The target is the PUA domain of ribosomal RNA large subunit methyltransferase I from Escherichia coli O157:H7.

Target sequence: SVRLVLAKGREKSLLRRHPWVFSGAVARMEGKASLGETIDIVDHQGKWLARGAYSPASQIRARVWTFDPSESIDIAFFSR

Starting minibinder sequence: LSKKEQKLIARIFKRPLKVLIKFYKENEDDIEGYDPEVLEALQAIDFSDNESETEEQLAQNVSDFMSILNYVYSKSSPKAQKKLLKSLKSL

Here is the predicted structure of the unmutated complex.
């Protein structure tokens, strides 16, 4: 799946359970996603942190909907 | 929207954005979970009337502003909430 890779040190907000990833925290994206697609958010070493909805044009680049890797709720459910 | 209407809408949000930025900087002790990245995100929102901006980007900027405003408000103490609303009302 698509991975949003955070810059070193920028994982701290997610570790405090802040639900947003701001554009300035993103080092790179592995894969391509469209607006609203579910993406995985990982730290600079590839450690999984969260899963959320991607917004390529927003300063809120991702909005987290889970911090639990076992949760699987597809984006179509939330979009409807 | 016409380009003139887009410029007007962008101009309307410039002052509220500046108020929110100033509020966030000045009220750290009254905001639960204060995060400098929120300030960074607010400062990245650009309401300049650049003719190269699309209606979609303007709409996104407004949406981002409203989302962060609501978030900051919800994390602010009752005293700080009143202060923020007073500042926005005076625009």
């Amino acid at each position: 799946s698509v991975r949003l890779v955070l810059a070193k040190g920028r994982e701290k907000s997610l570790l405090r359970r802040h639900p947003w990833v701001f554009s300035g925290a993103v080092a790179r994206m592995e894969g391509k996603a469209s607006l609203g697609e579910t993406i995985d958010i990982v730290d600079h070493q590839g450690k999984w942190l969260a899963r959320g909805a991607y917004s390529p044009a927003s300063q809120i680049r991702a909005r987290v909907w889970t911090f639990d890797p076992s949760e699987s709720i597809d984006i179509a459910f939330f979009s409807r | 929207l016409s380009k003139k209407e887009q410029k007007l809408i962008a101009r309307i949000f410039k002052r509220p954005l500046k108020v929110l930025i100033k509020f966030y900087k000045e009220n750290e002790d009254d905001i639960e979970g204060y995060d400098p990245e929120v300030l960074e995100a607010l400062q990245a929102i650009d309401f300049s009337d650049n003719e190269s901006e699309t209606e979609e980007q303007l709409a996104q900027n407004v949406s981002d502003f409203m989302s962060i405003l609501n978030y900051v408000y919800s994390k602010s103490s009752p005293k700080a909430q009143k202060k923020l609303l007073k500042s926005l009302k005076s625009l």

All structures and binding outcomes described here come from computation, and none has been measured.

## Candidate 1: positions 38 and 41

Q: What happens when the binder's second helix takes two mutations, valine 38 to methionine and alanine 41 to threonine?

A: The candidate is predicted to bind more tightly than the starting design and becomes the parent, the design on which further mutations are made. Val38 touches only the target's Phe22, while the longer, flexible Met38 also reaches Trp20. Thr41 keeps alanine's contact with Phe22 and adds the target's Gln59, from which binder Ala44 draws away. Fuller coverage of the two aromatic rings may explain the gain, though neither mutation is tested alone.

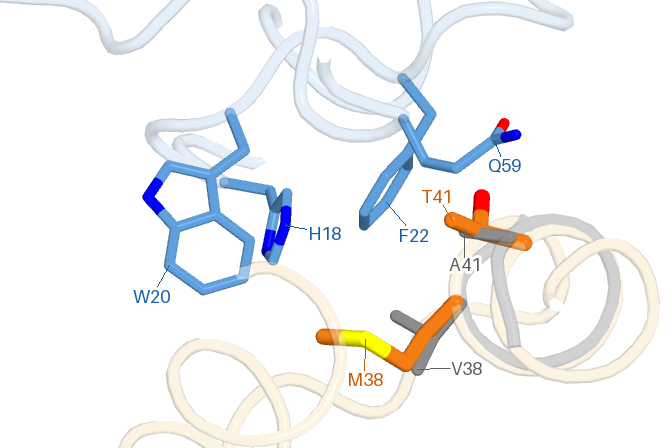
Valine 38 to methionine and alanine 41 to threonine, with old side chains in gray, new ones in orange, and target His18, Trp20, Phe22 and Gln59 in blue. Each close-up shows one of several predicted models, with close polar atoms joined by dashes; the discussion ignores those that don't recur across predictions.

## Candidate 2: positions 40 and 60

Q: How does the parent respond to glutamate 40 to aspartate in helix 2 and glutamine 60 to lysine in helix 3?

A: The modelled interaction gets much weaker, so the parent stays. There, Glu40 forms a salt bridge with target Arg10, and Gln60 rests against the target's loop at Ala57 and Ser58. A shorter acid may fall short of the arginine, and lysine may suit the loop poorly, but the candidate cannot be placed reliably enough to check.

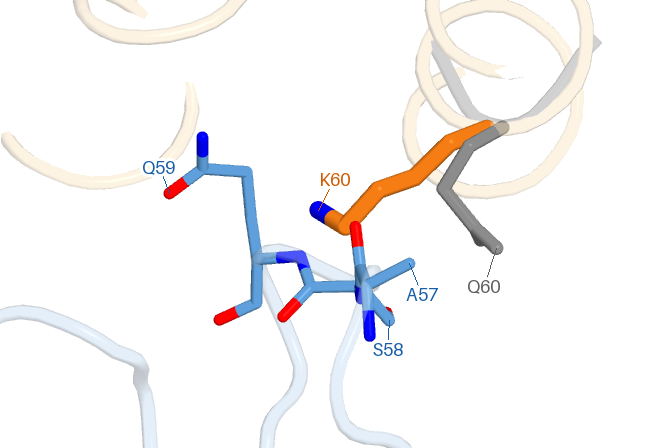
Glutamine 60 to lysine, overlaid on the parent's pose beside target Ala57, Ser58 and Gln59.

## Candidate 3: positions 44 and 78

Q: What comes of alanine 44 to serine in helix 2, together with proline 78 to lysine in helix 4?

A: The pair is predicted to impair binding severely and is dropped. In the parent, Ala44 only grazes target Gln59, and Pro78 has no lasting contact with the target. The candidate has no dependable bound arrangement, and these sparse contacts do not explain why.

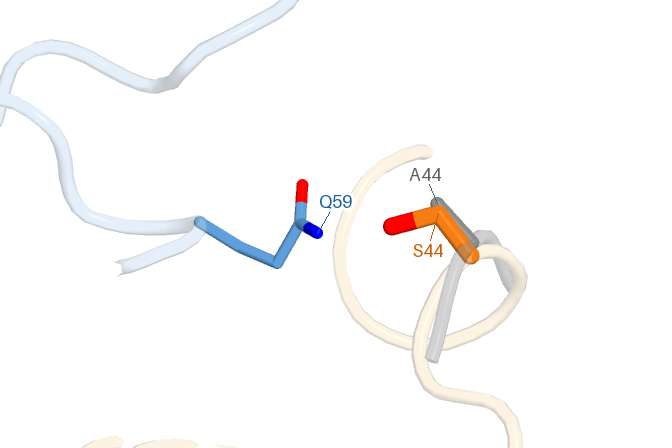
Alanine 44 to serine, next to target Gln59.

## Candidate 4: positions 37 and 64

Q: What is the effect of glutamate 37 to valine in helix 2 with aspartate 64 to serine in helix 3?

A: This candidate is expected to be a far weaker binder, and the parent is kept. The parent's Glu37 lies against target Phe22 and pairs with Arg10, while its Asp64 hydrogen-bonds to target Ser58 and the backbone of Gln59. Valine cannot form a salt bridge, and serine may be too short for those hydrogen bonds. Either loss could matter, since the candidate's placement is uncertain.

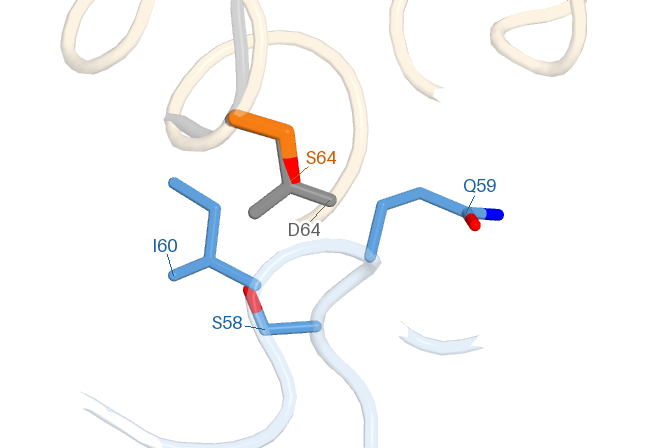
Aspartate 64 to serine, superimposed on the parent's pose near target Ser58, Gln59 and Ile60.

## Candidate 5: positions 37 and 40

Q: Suppose helix 2 takes glutamate 37 to aspartate and glutamate 40 to lysine. What follows?

A: These mutations are predicted to weaken binding greatly, and neither is kept. Both parent glutamates form salt bridges with target Arg10. Shortening one and reversing the other's charge plausibly replaces attraction with repulsion, although no trustworthy complex emerges to show it.

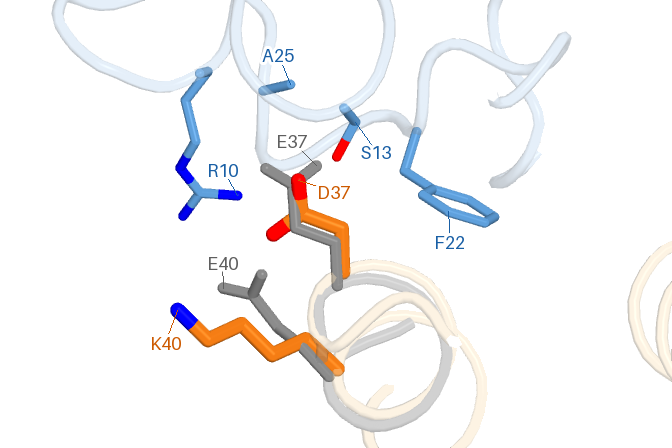
Glutamate 37 to aspartate and glutamate 40 to lysine, overlaid on the parent's pose with target Arg10, Ser13, Phe22 and Ala25.

## Candidate 6: positions 37 and 67

Q: How about glutamate 37 to tyrosine in helix 2 and serine 67 to glutamate in helix 3?

A: The modelled interaction gets much stronger, making this the new parent. Tyr37 gives up the salt bridge but still lies against target Arg10 and Phe22, both suitable neighbours for an aromatic ring. Where Ser67 offers a hydrogen bond to target Arg63, Glu67 makes a salt bridge and also touches the target's Trp20 and Ile60. The added contacts are at position 67, but the two mutations' shares cannot be separated.

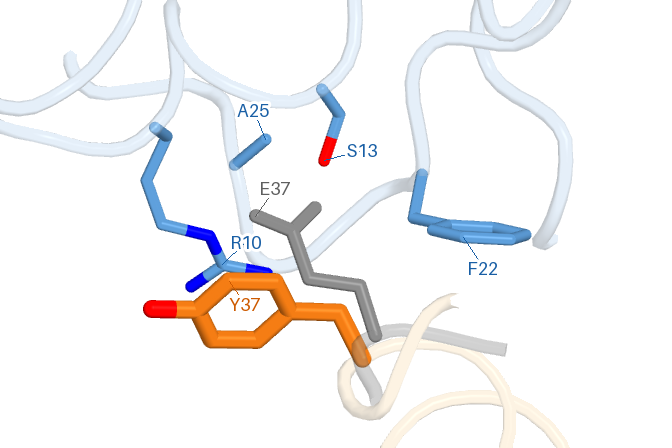
Glutamate 37 to tyrosine, among target Arg10, Ser13, Phe22 and Ala25.

## Candidate 7: positions 37 and 41

Q: What if tyrosine 37 to glutamate and threonine 41 to alanine restore two starting residues in helix 2?

A: The candidate is predicted to bind more weakly, so the parent stands. Glu37 recovers its salt bridge with target Arg10. Ala41 keeps target Phe22 but loses Gln59, and binder Met38 regains a contact with target Trp20 that the current parent lacks. The restored charge pair apparently does not make up for losing the tyrosine ring, the threonine or both.

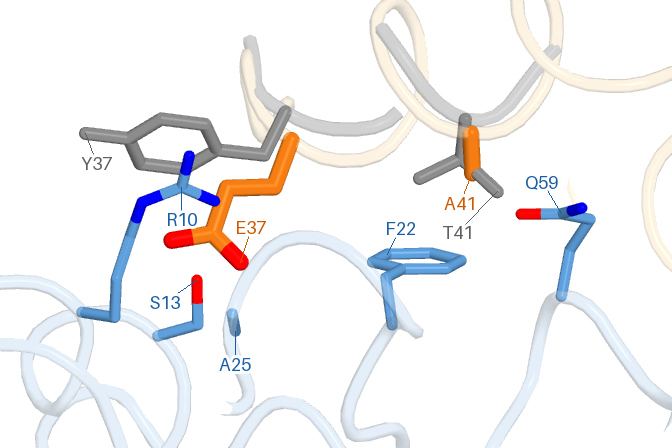
Tyrosine 37 to glutamate and threonine 41 to alanine, with target Arg10, Phe22 and Gln59 among their neighbours.

## Candidate 8: positions 67 and 68

Q: Within helix 3, what do glutamate 67 to tyrosine and isoleucine 68 to lysine do?

A: They are predicted to impair binding heavily and are discarded. Tyrosine cannot reproduce Glu67's salt bridge to target Arg63, and lysine brings a charge to the spot where hydrophobic Ile68 meets target Trp20. Both explanations are inferred from the parent, because the candidate's position on the target is unresolved.

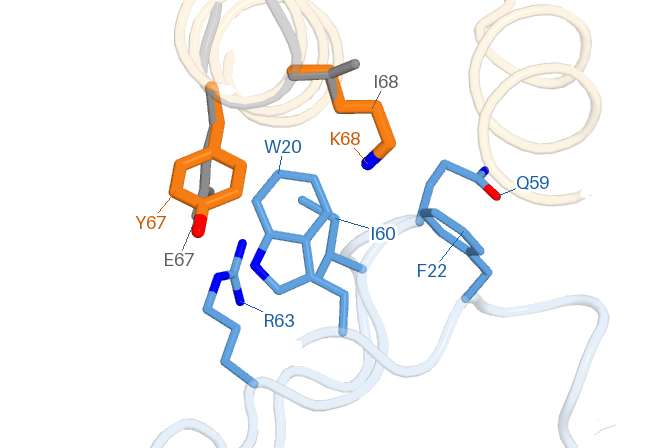
Glutamate 67 to tyrosine and isoleucine 68 to lysine, set on the parent's pose near target Trp20, Ile60 and Arg63.

## Candidate 9: positions 40 and 67

Q: Where does glutamate 40 to serine in helix 2, paired with glutamate 67 to lysine in helix 3, lead?

A: The result is expected to be a much weaker binder, leaving the parent in place. Its Glu40 and Glu67 pair with target Arg10 and Arg63, respectively. The candidate removes both acids and puts a positive charge where Arg63 would probably repel it. No convincing bound structure is found.

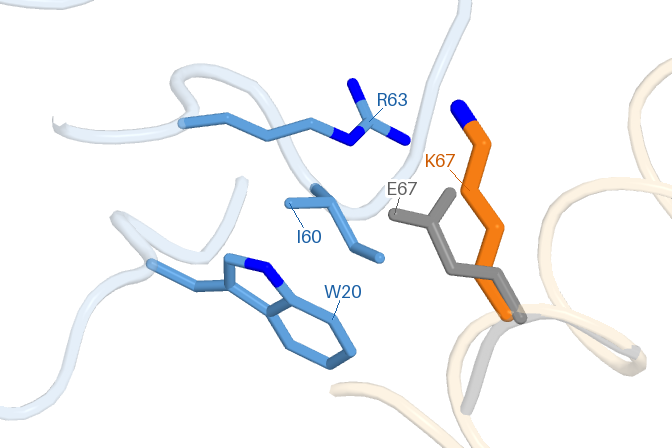
Glutamate 67 to lysine, superimposed on the parent's pose beside target Trp20, Ile60 and Arg63.

## Candidate 10: positions 35 and 41

Q: What happens with aspartate 35 to glutamate, in the loop before helix 2, and threonine 41 to alanine?

A: The pair is predicted to improve binding, and this candidate becomes the parent. Glu35 keeps aspartate's hydrogen bond to target Ser13 and, being one carbon longer, also forms a salt bridge with Arg16 and touches His18. Ala41 loses target Gln59 while binder Met38 picks up target Trp20. That same exchange occurs in candidate 7, which hints that Glu35 makes the difference without isolating it.

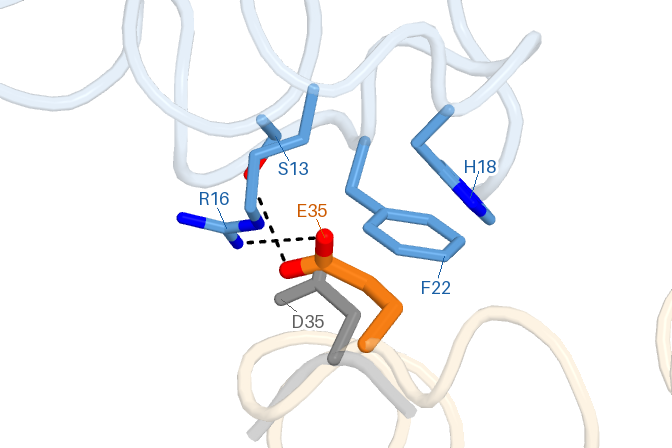
Aspartate 35 to glutamate, with target Ser13, Arg16, His18 and Phe22.

## Candidate 11: positions 37 and 73

Q: How does the binder fare with tyrosine 37 to isoleucine in helix 2 and tyrosine 73 to valine in helix 3?

A: It is predicted to bind far more weakly, so both tyrosines stay. Ile37 still meets target Arg10 and Phe22 and adds Ala25, and binder Ile68 gains target Ile60. However, binder Glu35 now touches target Ser13 without hydrogen-bonding to it. Position 73 has no regular target contact in either form. The cost may lie in the missing ring at 37, the lost hydrogen bond or an effect of Val73 on the binder's own fold.

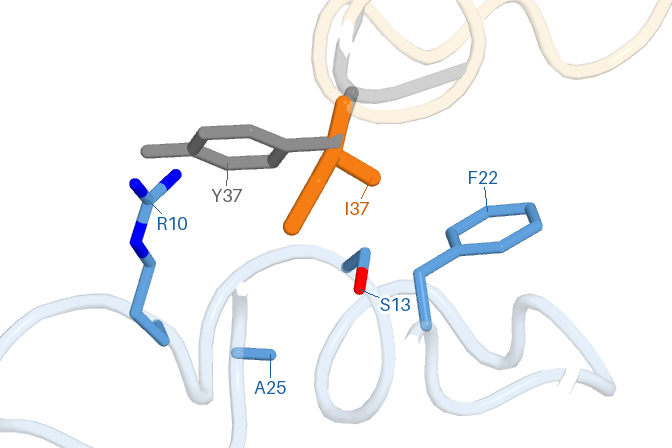
Tyrosine 37 to isoleucine, near target Arg10, Ser13, Phe22 and Ala25.

## Candidate 12: positions 37 and 40

Q: What results from tyrosine 37 to phenylalanine and glutamate 40 to tyrosine, both in helix 2?

A: The modelled interaction gets far weaker, and the parent is retained. Phe37 preserves tyrosine's contacts with target Arg10 and Phe22. Tyr40 gives up the salt bridge to Arg10 and finds no stable partner instead, making it the likelier cause.

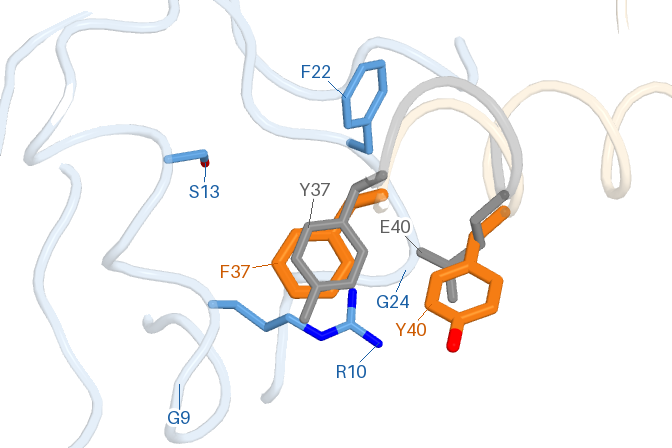
Tyrosine 37 to phenylalanine and glutamate 40 to tyrosine, beside target residues including Arg10, Ser13 and Phe22.

## Candidate 13: positions 40 and 67

Q: Now combine glutamate 40 to aspartate with glutamate 67 to tyrosine. How does that compare with the parent?

A: The combination is predicted to weaken binding sharply and is set aside. The shorter Asp40 only brushes target Arg10. Tyr67 lies against target Trp20, Ile60 and Arg63 but has no charge to offer the arginine. Although binder Ile68 gains target Ile60, packing seems a poor substitute for the lost salt bridges.

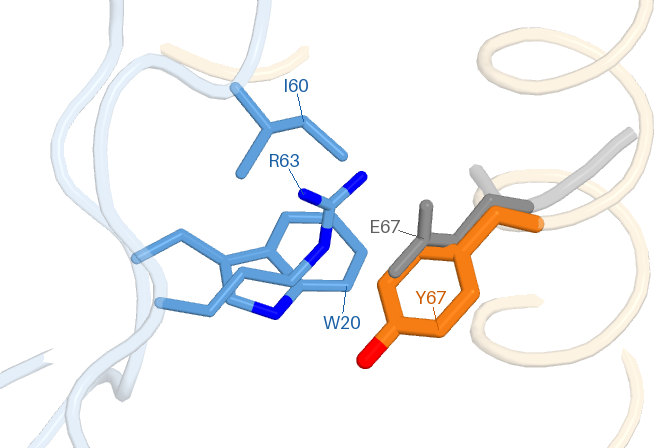
Glutamate 67 to tyrosine, with target Trp20, Ile60 and Arg63.

## Candidate 14: positions 37 and 71

Q: What does removing two hydroxyl groups do, through tyrosine 37 to phenylalanine in helix 2 and tyrosine 71 to phenylalanine in helix 3?

A: Predicted binding is essentially unchanged, and the parent keeps its place. Like the tyrosines, Phe37 contacts target Arg10 and Phe22, and Phe71 contacts target His18, Pro19 and Trp20. The rings appear to do the work, which also points toward position 40 as the problem in candidate 12.

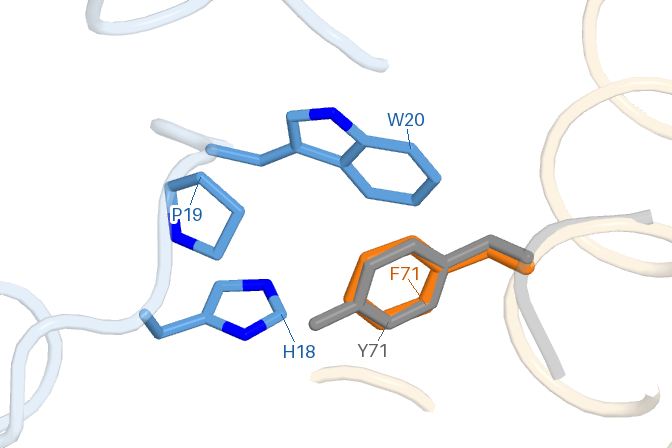
Tyrosine 71 to phenylalanine, alongside target His18, Pro19 and Trp20.

## Candidate 15: positions 25 and 38

Q: What follows from lysine 25 to asparagine in helix 1 and methionine 38 to valine in helix 2?

A: This candidate is expected to be a much weaker binder and is not carried forward. Neither residue at 25 engages the target consistently. Val38 keeps target Phe22 but falls short of Trp20. In addition, binder Ile68 loses Trp20, and binder Tyr71 loses target Pro19. Methionine may support this whole hydrophobic cluster, though an indirect effect of Asn25 remains possible.

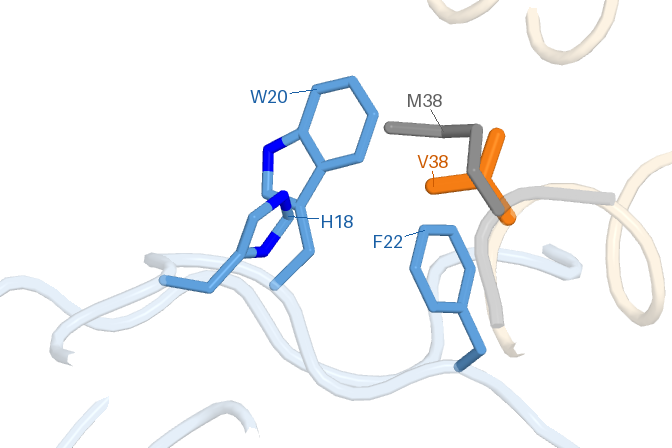
Methionine 38 to valine, near target His18, Trp20 and Phe22.

## Candidate 16: positions 37 and 68

Q: How do tyrosine 37 to glutamine in helix 2 and isoleucine 68 to methionine in helix 3 turn out?

A: The candidate is predicted to bind more weakly, so the parent remains. Gln37 keeps target Phe22 and trades packing against Arg10 for hydrogen bonds to Arg10 and Ser13. Met68 extends from target Trp20 to Phe22 and Ile60. Binder Glu35 also gains packing against target Ser13, and binder Tyr71 a hydrogen bond to target His18. These richer contacts do not explain the decline, though losing the ring at 37 may outweigh them.

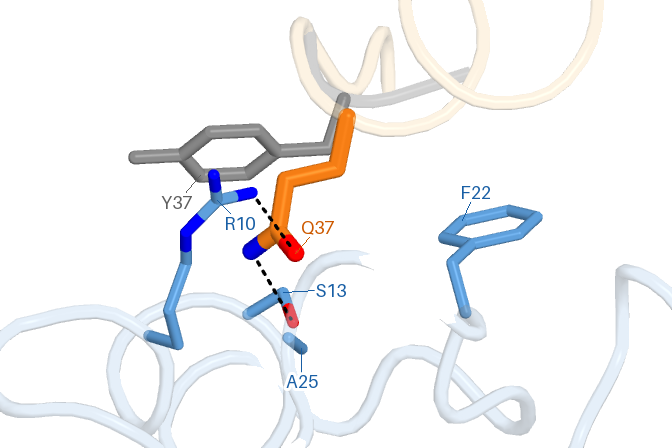
Tyrosine 37 to glutamine, among target Arg10, Ser13, Phe22 and Ala25.

## Candidate 17: positions 38 and 71

Q: What is the effect of methionine 38 to leucine in helix 2 with tyrosine 71 to asparagine in helix 3?

A: The modelled interaction gets much weaker, and neither mutation is adopted. Branched Leu38 touches target Phe22 but, like valine, misses Trp20. The small, polar Asn71 keeps target Trp20 while losing His18 and Pro19. Both mutations reduce coverage of the same ring-rich surface, so either could contribute.

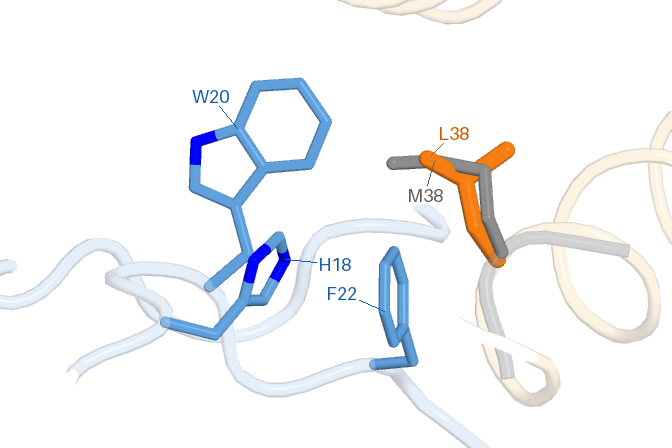
Methionine 38 to leucine, beside target His18, Trp20 and Phe22.

## The resulting design

The best design overall is candidate 10, which is predicted to bind far more tightly than the start. It carries aspartate 35 to glutamate, glutamate 37 to tyrosine, valine 38 to methionine and serine 67 to glutamate, with position 41 back at alanine. Its interface is modelled with confidence.

Final sequence: LSKKEQKLIARIFKRPLKVLIKFYKENEDDIEGYEPYMLEALQAIDFSDNESETEEQLAQNVSDFMEILNYVYSKSSPKAQKKLLKSLKSL

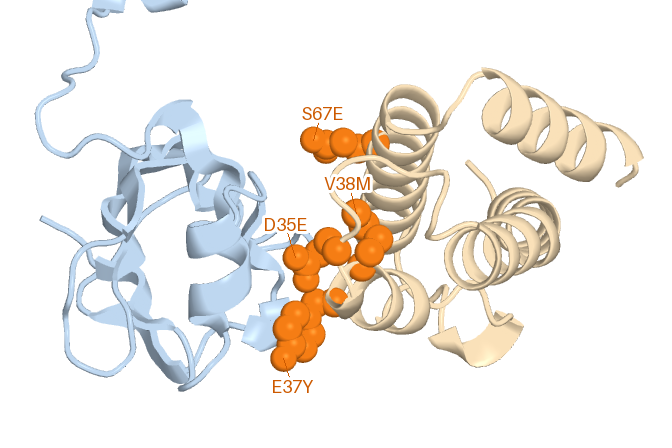
The whole final complex, with the target in pale blue, the binder in pale orange and the side chains that differ from the start as orange spheres.

## What this target wants from a binder

The predictions favor hydrophobic cover for the target's Trp20 and Phe22. On the binder, that means a long, flexible methionine at 38, a nonpolar residue such as isoleucine at 68, and aromatic rings at 37 and 71, where tyrosine and phenylalanine appear comparable. A small residue at 41 completes the contact with target Phe22.

Around this patch, they favor acids with enough reach: binder Glu35, Glu40 and Glu67 pair with target Arg16, Arg10 and Arg63, respectively. Binder Gln60 and Asp64 meet the target's loop from Ala57 to Gln59, with the aspartate supplying hydrogen bonds.

The predictions disfavor shortening, neutralizing or reversing the acids at 40 and 67, placing a charge at 68, using valine or leucine at 38, and giving up the rings at 37 or 71. Because the mutations come in pairs, these preferences are inferences, and additional contacts alone do not ensure tighter predicted binding.